Designing a minibinder against a Paenibacillus DNA-packaging protein

The target is a DNA-packaging protein from Paenibacillus, or possibly one domain of it: MPLEDEVLDLIKQRMGLQEPVLDGLIKSYMDEIRQRILNYTRQQVVPTGLKYTWMNMTLDLLKVREYNRPEVAALLGAEAVEVKIGDTSVKLGASPSFTADVIVTGYAADLRRYRRMGWQG

The starting design is an 80-residue minibinder: QELRRMIEERLTPRQRALGERLLRAFERAFREAGGMSPEIRQLLRRIYEAFREAVEAGGDLDALNQIMILLKILMKRARQ

Folding the sequences together gives this model.
């Protein structure tokens, strides 16, 4: 099974999802995180040792960007946010790149172990 | 002190409750900052400035929620 399919299955398991209704959305965020992982590690593909890191980074991105969805709100402590049930909201208080930067930096210790040696400028 | 006043003056009652929770969460985070890497401390300050800007602009519930979630994510990672 390709690593991407394993990570998608893990994310859906954590969210309690069995149907493919959110697969496209989740894959879109997985791709965004993949690009950040590849840029940081200088790898051509996400190393298998980063399977759970990729999952957790994607879950964190979902939490920030999709907290209004009931499936994502269940991942959060209810006291931390106000959830807008049945409303599609894509409002970001911070820029999209800032959110991803926070997440990447928070996982830097995990990612650093897989960084290819080379000039980095 | 100044940010606390702005929370009271510029936010709606619902936003104000979240703003006060955020302020307390940042106060705890800054007390722990000595044990953080320089990179994480810089991100903490950047998230705090985003919080301050959201309050100065009169608040936005989505912005405040996103800031709280980002702060929790950063602090969870910082403690590891």
């Amino acid at each position: 099974m390709p690593l991407e399919d394993e990570v998608l299955d893990l994310i859906k398991q954590r969210m309690g999802l069995q149907e493919p209704v959110l697969d496209g959305l989740i894959k879109s965020y997985m791709d965004e995180i993949r690009q950040r992982i590849l840029n940081y590690t200088r790898q051509q593909v996400v190393p298998t040792g980063l399977k759970y890191t990729w999952m957790n980074m994607t879950l964190d991105l979902l939490k920030v960007r999709e907290y209004n969805r009931p499936e994502v709100a269940a991942l959060l402590g209810a006291e931390a946010v106000e959830v807008k049930i049945g409303d599609t909201s894509v409002k970001l208080g911070a820029s999209p790149s800032f959110t991803a930067d926070v997440i990447v930096t928070g996982y830097a210790a995990d990612l650093r172990r897989y960084r290819r040696m080379g000039w980095q400028g | 002190q100044e940010l606390r006043r702005m929370i009271e003056e510029r936010l709606t009652p619902r936003q104000r409750a979240l703003g006060e929770r955020l302020l307390r969460a940042f106060e705890r985070a800054f007390r722990e900052a000595g044990g953080m890497s320089p990179e994480i401390r810089q991100l903490l300050r950047r998230i705090y400035e985003a919080f301050r800007e959201a309050v100065e602009a009169g608040g936005d519930l989505d912005a405040l929620n996103q800031i709280m979630i980002l702060l929790k994510i950063l602090m969870k990672r910082a403690r590891q």

The site includes a helical stretch of the target bearing D60, K63 and V64, loop residues such as Y67 and V81, and a helical surface running from F98 to D110. The binder meets it with helices 3 and 4. All structures and binding outcomes described here come from a predictive model, and none has been measured. Each step makes one substitution in the best binder so far, the current lead, and is judged against it.

Step 1. Q: What does I to M at position 69, in helix 4, do? A: The variant is predicted to bind worse. I69 rests against target K63, V64, Y67 and V81, whereas methionine keeps only V64 and adds L76. A flexible, unbranched chain probably fills this space less well, and I69 stays.

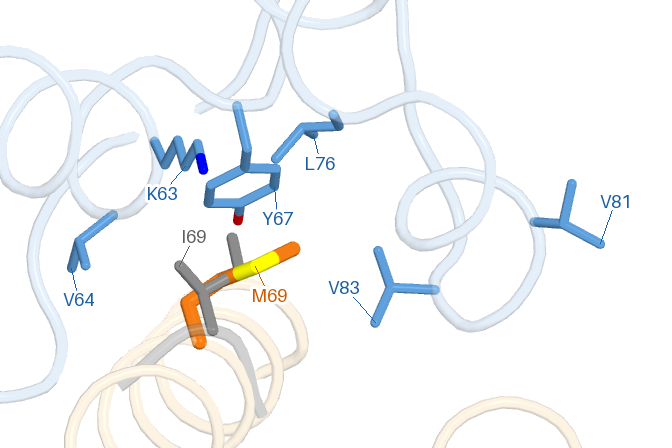
I to M at position 69, with the old side chain gray, the new one orange and target residues, including V64, Y67 and V81, blue. These views use one predicted model apiece and draw its polar contacts as dashes; the text goes by what most predictions agree on, which may be fewer bonds.

Step 2. Q: How does L to W at position 70, in helix 4, fare? A: Predicted binding is far weaker, so leucine remains. L70 nestles among target V64, F98, T99 and V102. Tryptophan trades F98 and T99 for I103, and the binder shifts: its I47 leaves target F98, its L74 leaves V102, and its R77 loses a hydrogen bond to the G106 backbone. The ring seems too bulky.

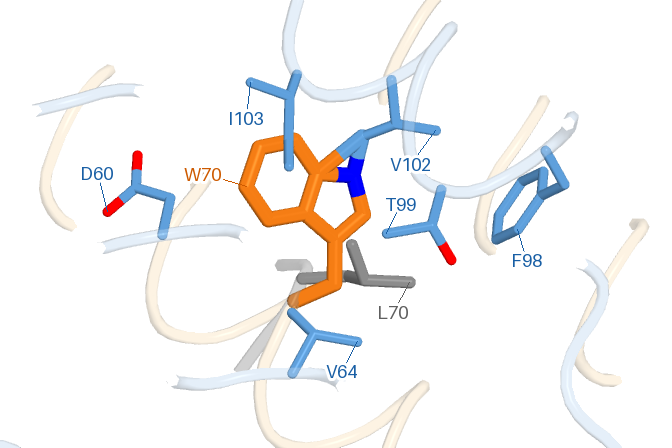
L to W at position 70, with target V64, F98, V102 and I103.

Step 3. Q: What about I to K at position 73, in helix 4? A: The variant is far less likely to bind, by the model, and is dropped. I73 lies against target D60. Although lysine could in principle pair with that acid, the model finds no reliable placement for this binder, leaving no new contacts to interpret.

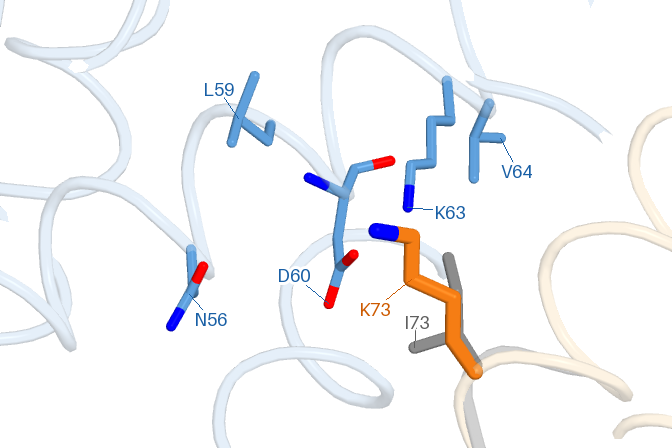
I to K at position 73, overlaid on the earlier design's pose, with target D60, K63 and V64.

Step 4. Q: What follows from K to F at position 72, in helix 4? A: Predicted binding is about the same, and K72 stays. Lysine only grazes target A80, and phenylalanine only grazes E79, suggesting a peripheral position.

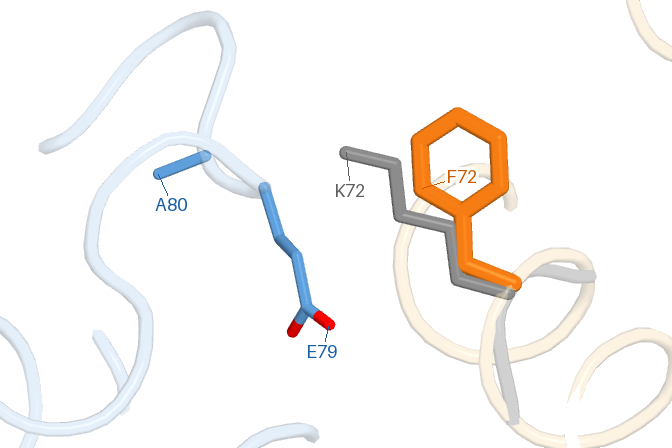
K to F at position 72, with target E79 and A80.

Step 5. Q: How does I to W at position 69 compare? A: It is predicted to destabilize the complex greatly and is set aside. Tryptophan keeps target K63 and V64 and reaches L76 and E79, while binder R21 meets target E82. Like methionine, however, it gives up Y67 and V81, which may explain both results.

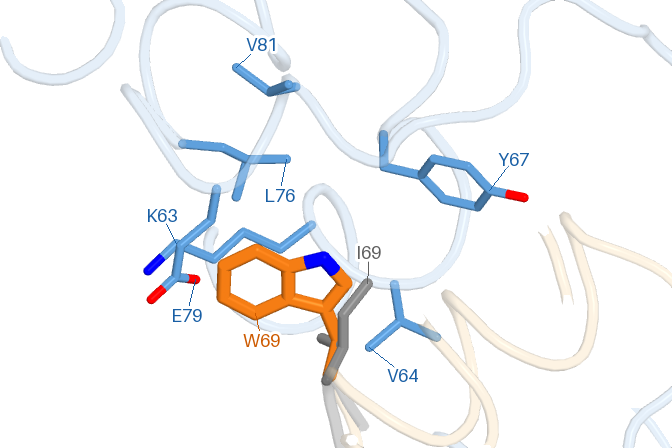
I to W at position 69, with target Y67, L76, E79 and V81.

Step 6. Q: What does R to S at position 21, in helix 2, do? A: The variant roughly ties in silico, leaving the current lead in place. Arginine brushes target A80, and serine makes no lasting contact, so there was apparently little to lose.

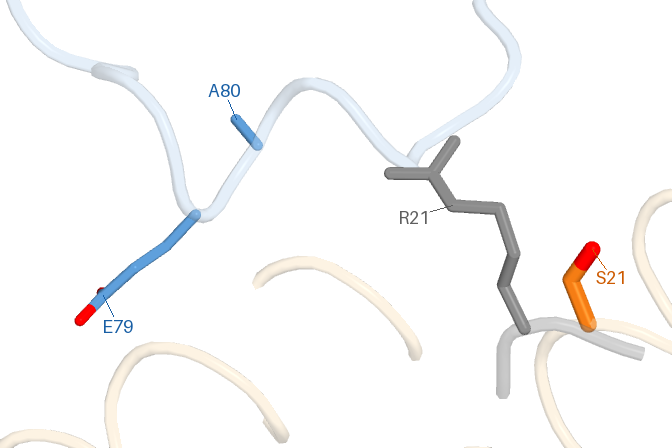
R to S at position 21, with target E79 and A80.

Step 7. Q: What about Q to F at position 66, in helix 4? A: It underperforms in silico, so Q66 stays. Glutamine lies against target V64 and Y67; phenylalanine exchanges Y67 for A94. Binder L70 also loses target V64, and binder K76 nears the similarly charged target K63. These costs seem to outweigh binder L18 reaching target V81 and binder R46 forming a salt bridge with target D101.

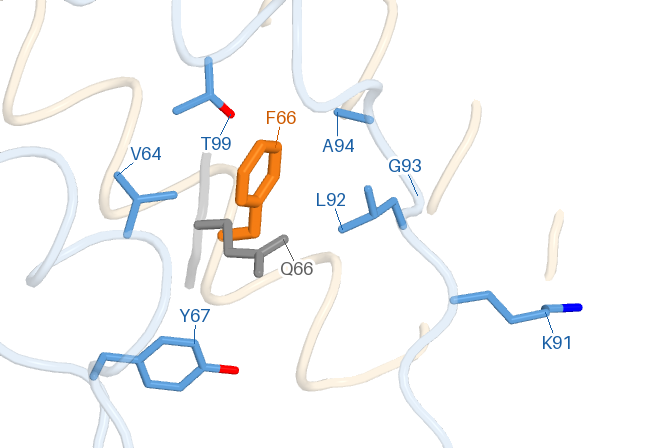
Q to F at position 66, with target V64, Y67 and A94.

Step 8. Q: How does N to F at position 65, in helix 4, fare? A: Predicted binding hardly changes, and N65 remains. Asparagine touches target Y67 and V81 and hydrogen-bonds to the E82 backbone. Phenylalanine sits against Y67 and V83, perhaps making up in nonpolar contact for the lost bond.

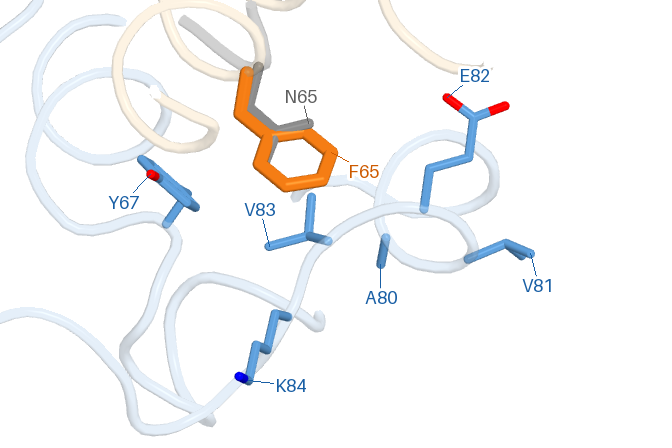
N to F at position 65, with target Y67, V81, E82 and V83.

Step 9. Q: What follows from R to D at position 46, in helix 3? A: The variant is predicted to bind far better and becomes the current lead. Both side chains touch target F98. Binder A50 now meets F98 too, and binder N65 hydrogen-bonds to target Y67, while binder L74 and R77 lose packing against target V102 and G106, respectively. The shorter, acidic residue may let helix 3 settle against F98, though the contacts do not fully explain so large a gain.

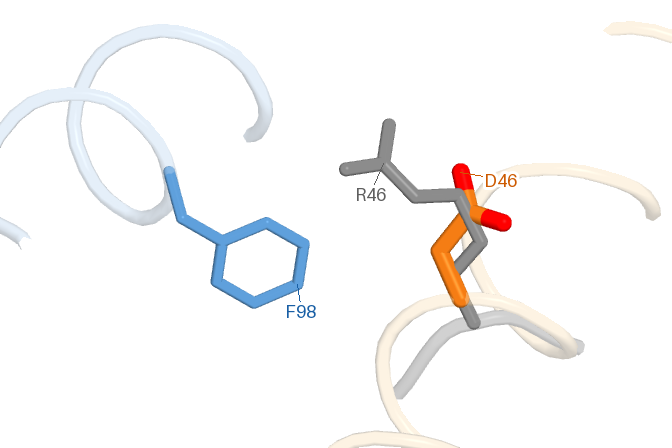
R to D at position 46, with target F98.

Step 10. Q: What does L to A at position 70 do? A: By the model, binding becomes much less likely, and L70 is retained. Alanine scarcely reaches target V64, F98 and V102 and loses T99, while binder D46 parts from target F98. Gains elsewhere, including a hydrogen bond from binder Q66 to target S95, apparently cannot replace leucine's hydrophobic packing.

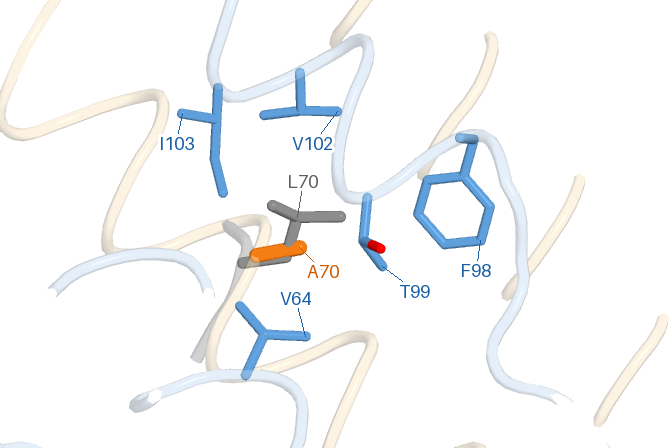
L to A at position 70, with target V64, F98, T99 and V102.

Step 11. Q: How does L to A at position 43, in helix 3, compare? A: Predicted binding is stronger, and A43 joins D46 in the current lead. Leucine touches target V102 and T105, alanine only T105. Meanwhile binder I40 reaches target T105, and binder L74 and R77 regain their packing against target V102 and G106. The smaller side chain plausibly lets its neighbors approach more closely.

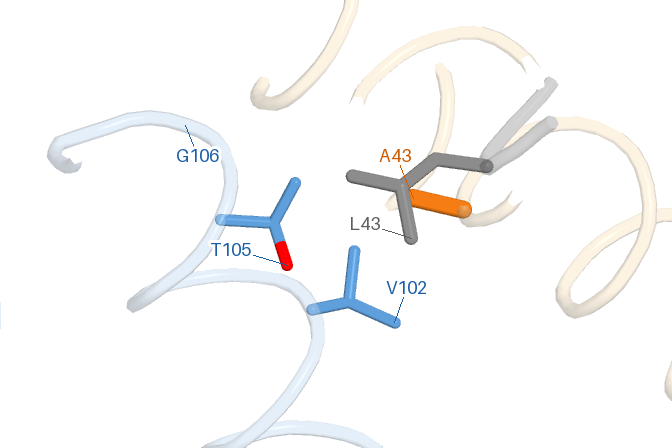
L to A at position 43, with target V102, T105 and G106.

Step 12. Q: What about M to F at position 68, in helix 4? A: The two designs perform about equally in silico, so M68 stays. Neither side chain keeps in contact with the target, which probably explains the indifference.

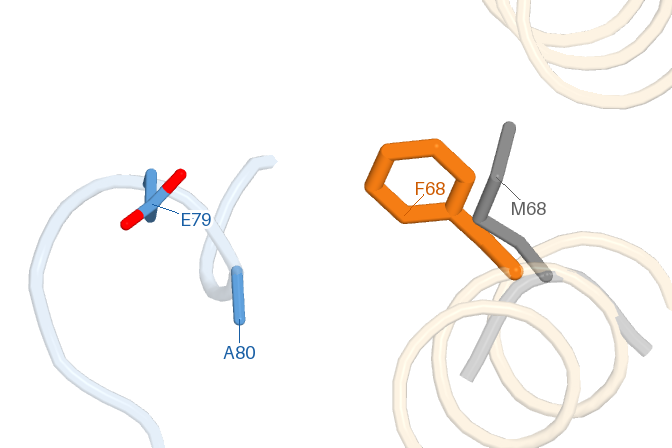
M to F at position 68, with target E79 and A80.

Step 13. Q: What follows from A to N at position 63, in helix 4? A: The variant is predicted to bind about as well and is not carried forward. Alanine has no consistent target contact, and asparagine merely skims target V90 and L92, seemingly too lightly to matter.

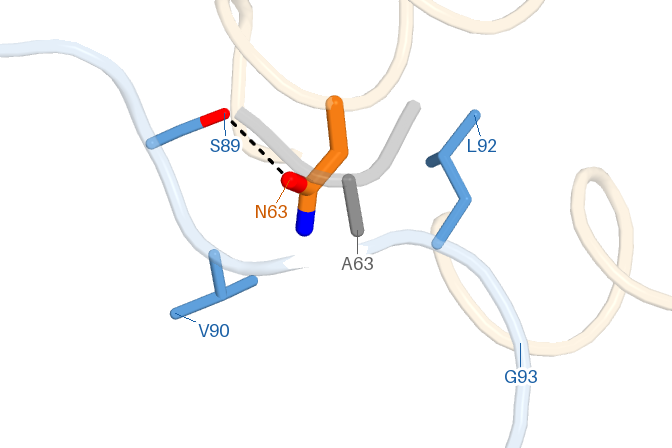
A to N at position 63, with target V90 and L92.

Step 14. Q: How does L to N at position 70 fare? A: It underperforms by a wide margin in silico, and leucine stays. Asparagine keeps target V64 but loses F98, T99 and V102. Though close to leucine in size, its polar amide is probably a poor match for this largely hydrophobic patch. A new contact between binder N65 and target V83 does not compensate.

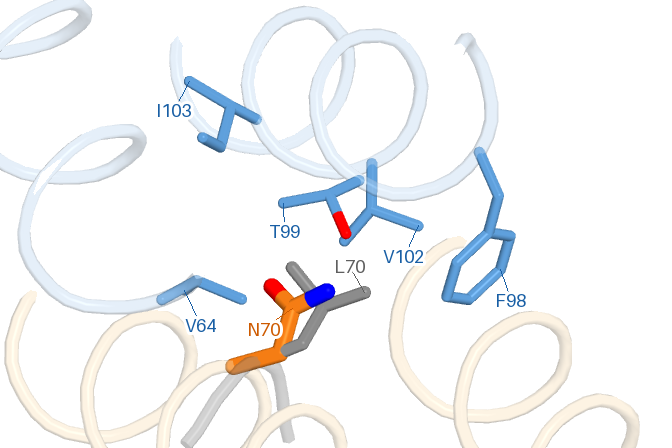
L to N at position 70, with target V64, F98, T99 and V102.

Step 15. Q: What does N to T at position 65 do? A: Predicted binding is essentially unchanged, so the current lead stands. Asparagine touches and hydrogen-bonds to target Y67. Threonine loses the bond but lies against both Y67 and V81, which looks like an even trade.

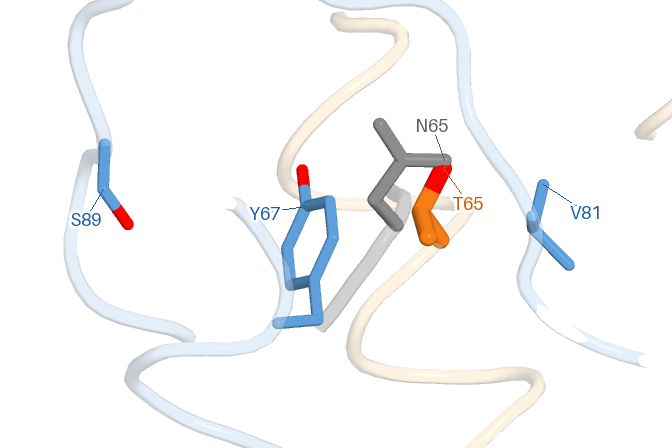
N to T at position 65, with target Y67 and V81.

Step 16. Q: How does D to L at position 60, in a binder loop, compare? A: The variant is about as likely to bind, by the model, and is not adopted. Aspartate makes no sustained contact, and leucine just brushes target V90, probably burying little of its nonpolar surface.

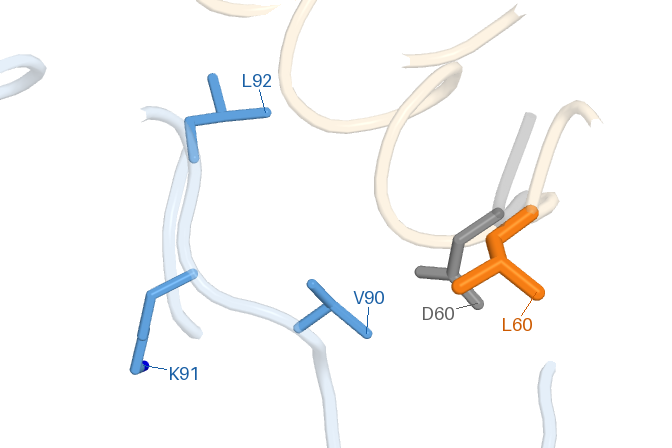
D to L at position 60, with target V90, K91 and L92.

The best design overall comes from step 11 and carries R to D at position 46 and L to A at position 43. It is predicted to bind far better than the start, with a confidently modelled interface.

Its sequence is: QELRRMIEERLTPRQRALGERLLRAFERAFREAGGMSPEIRQALRDIYEAFREAVEAGGDLDALNQIMILLKILMKRARQ

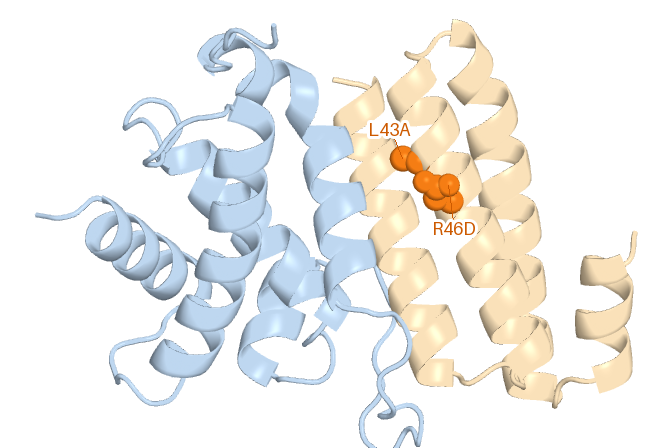
The final complex, with the target pale blue, the binder pale orange and the side chains that differ from the start as orange spheres.

Against this target, the predictions favor a binder whose helix 4 presents medium-sized aliphatic side chains. Leucine at position 70 fits among target V64, F98, T99 and V102, where bulky, tiny and polar replacements all fare far worse. Isoleucine at position 69 reaches target Y67 and V81, which methionine and tryptophan miss. The model also prefers glutamine to phenylalanine at position 66 and isoleucine to lysine at position 73, despite the acidic target D60 nearby.

Around this core, binder D62 and N65 hydrogen-bond to target Y67, binder L74 meets target V102, and binder R77 forms a salt bridge with target D110. Of these, only position 65 is varied, and it tolerates phenylalanine or threonine. The substitutions at peripheral positions 21, 60, 63, 68 and 72 make little difference. On helix 3, the predictions favor shorter side chains facing target F98 and T105: aspartate over arginine at position 46, and alanine over leucine at position 43.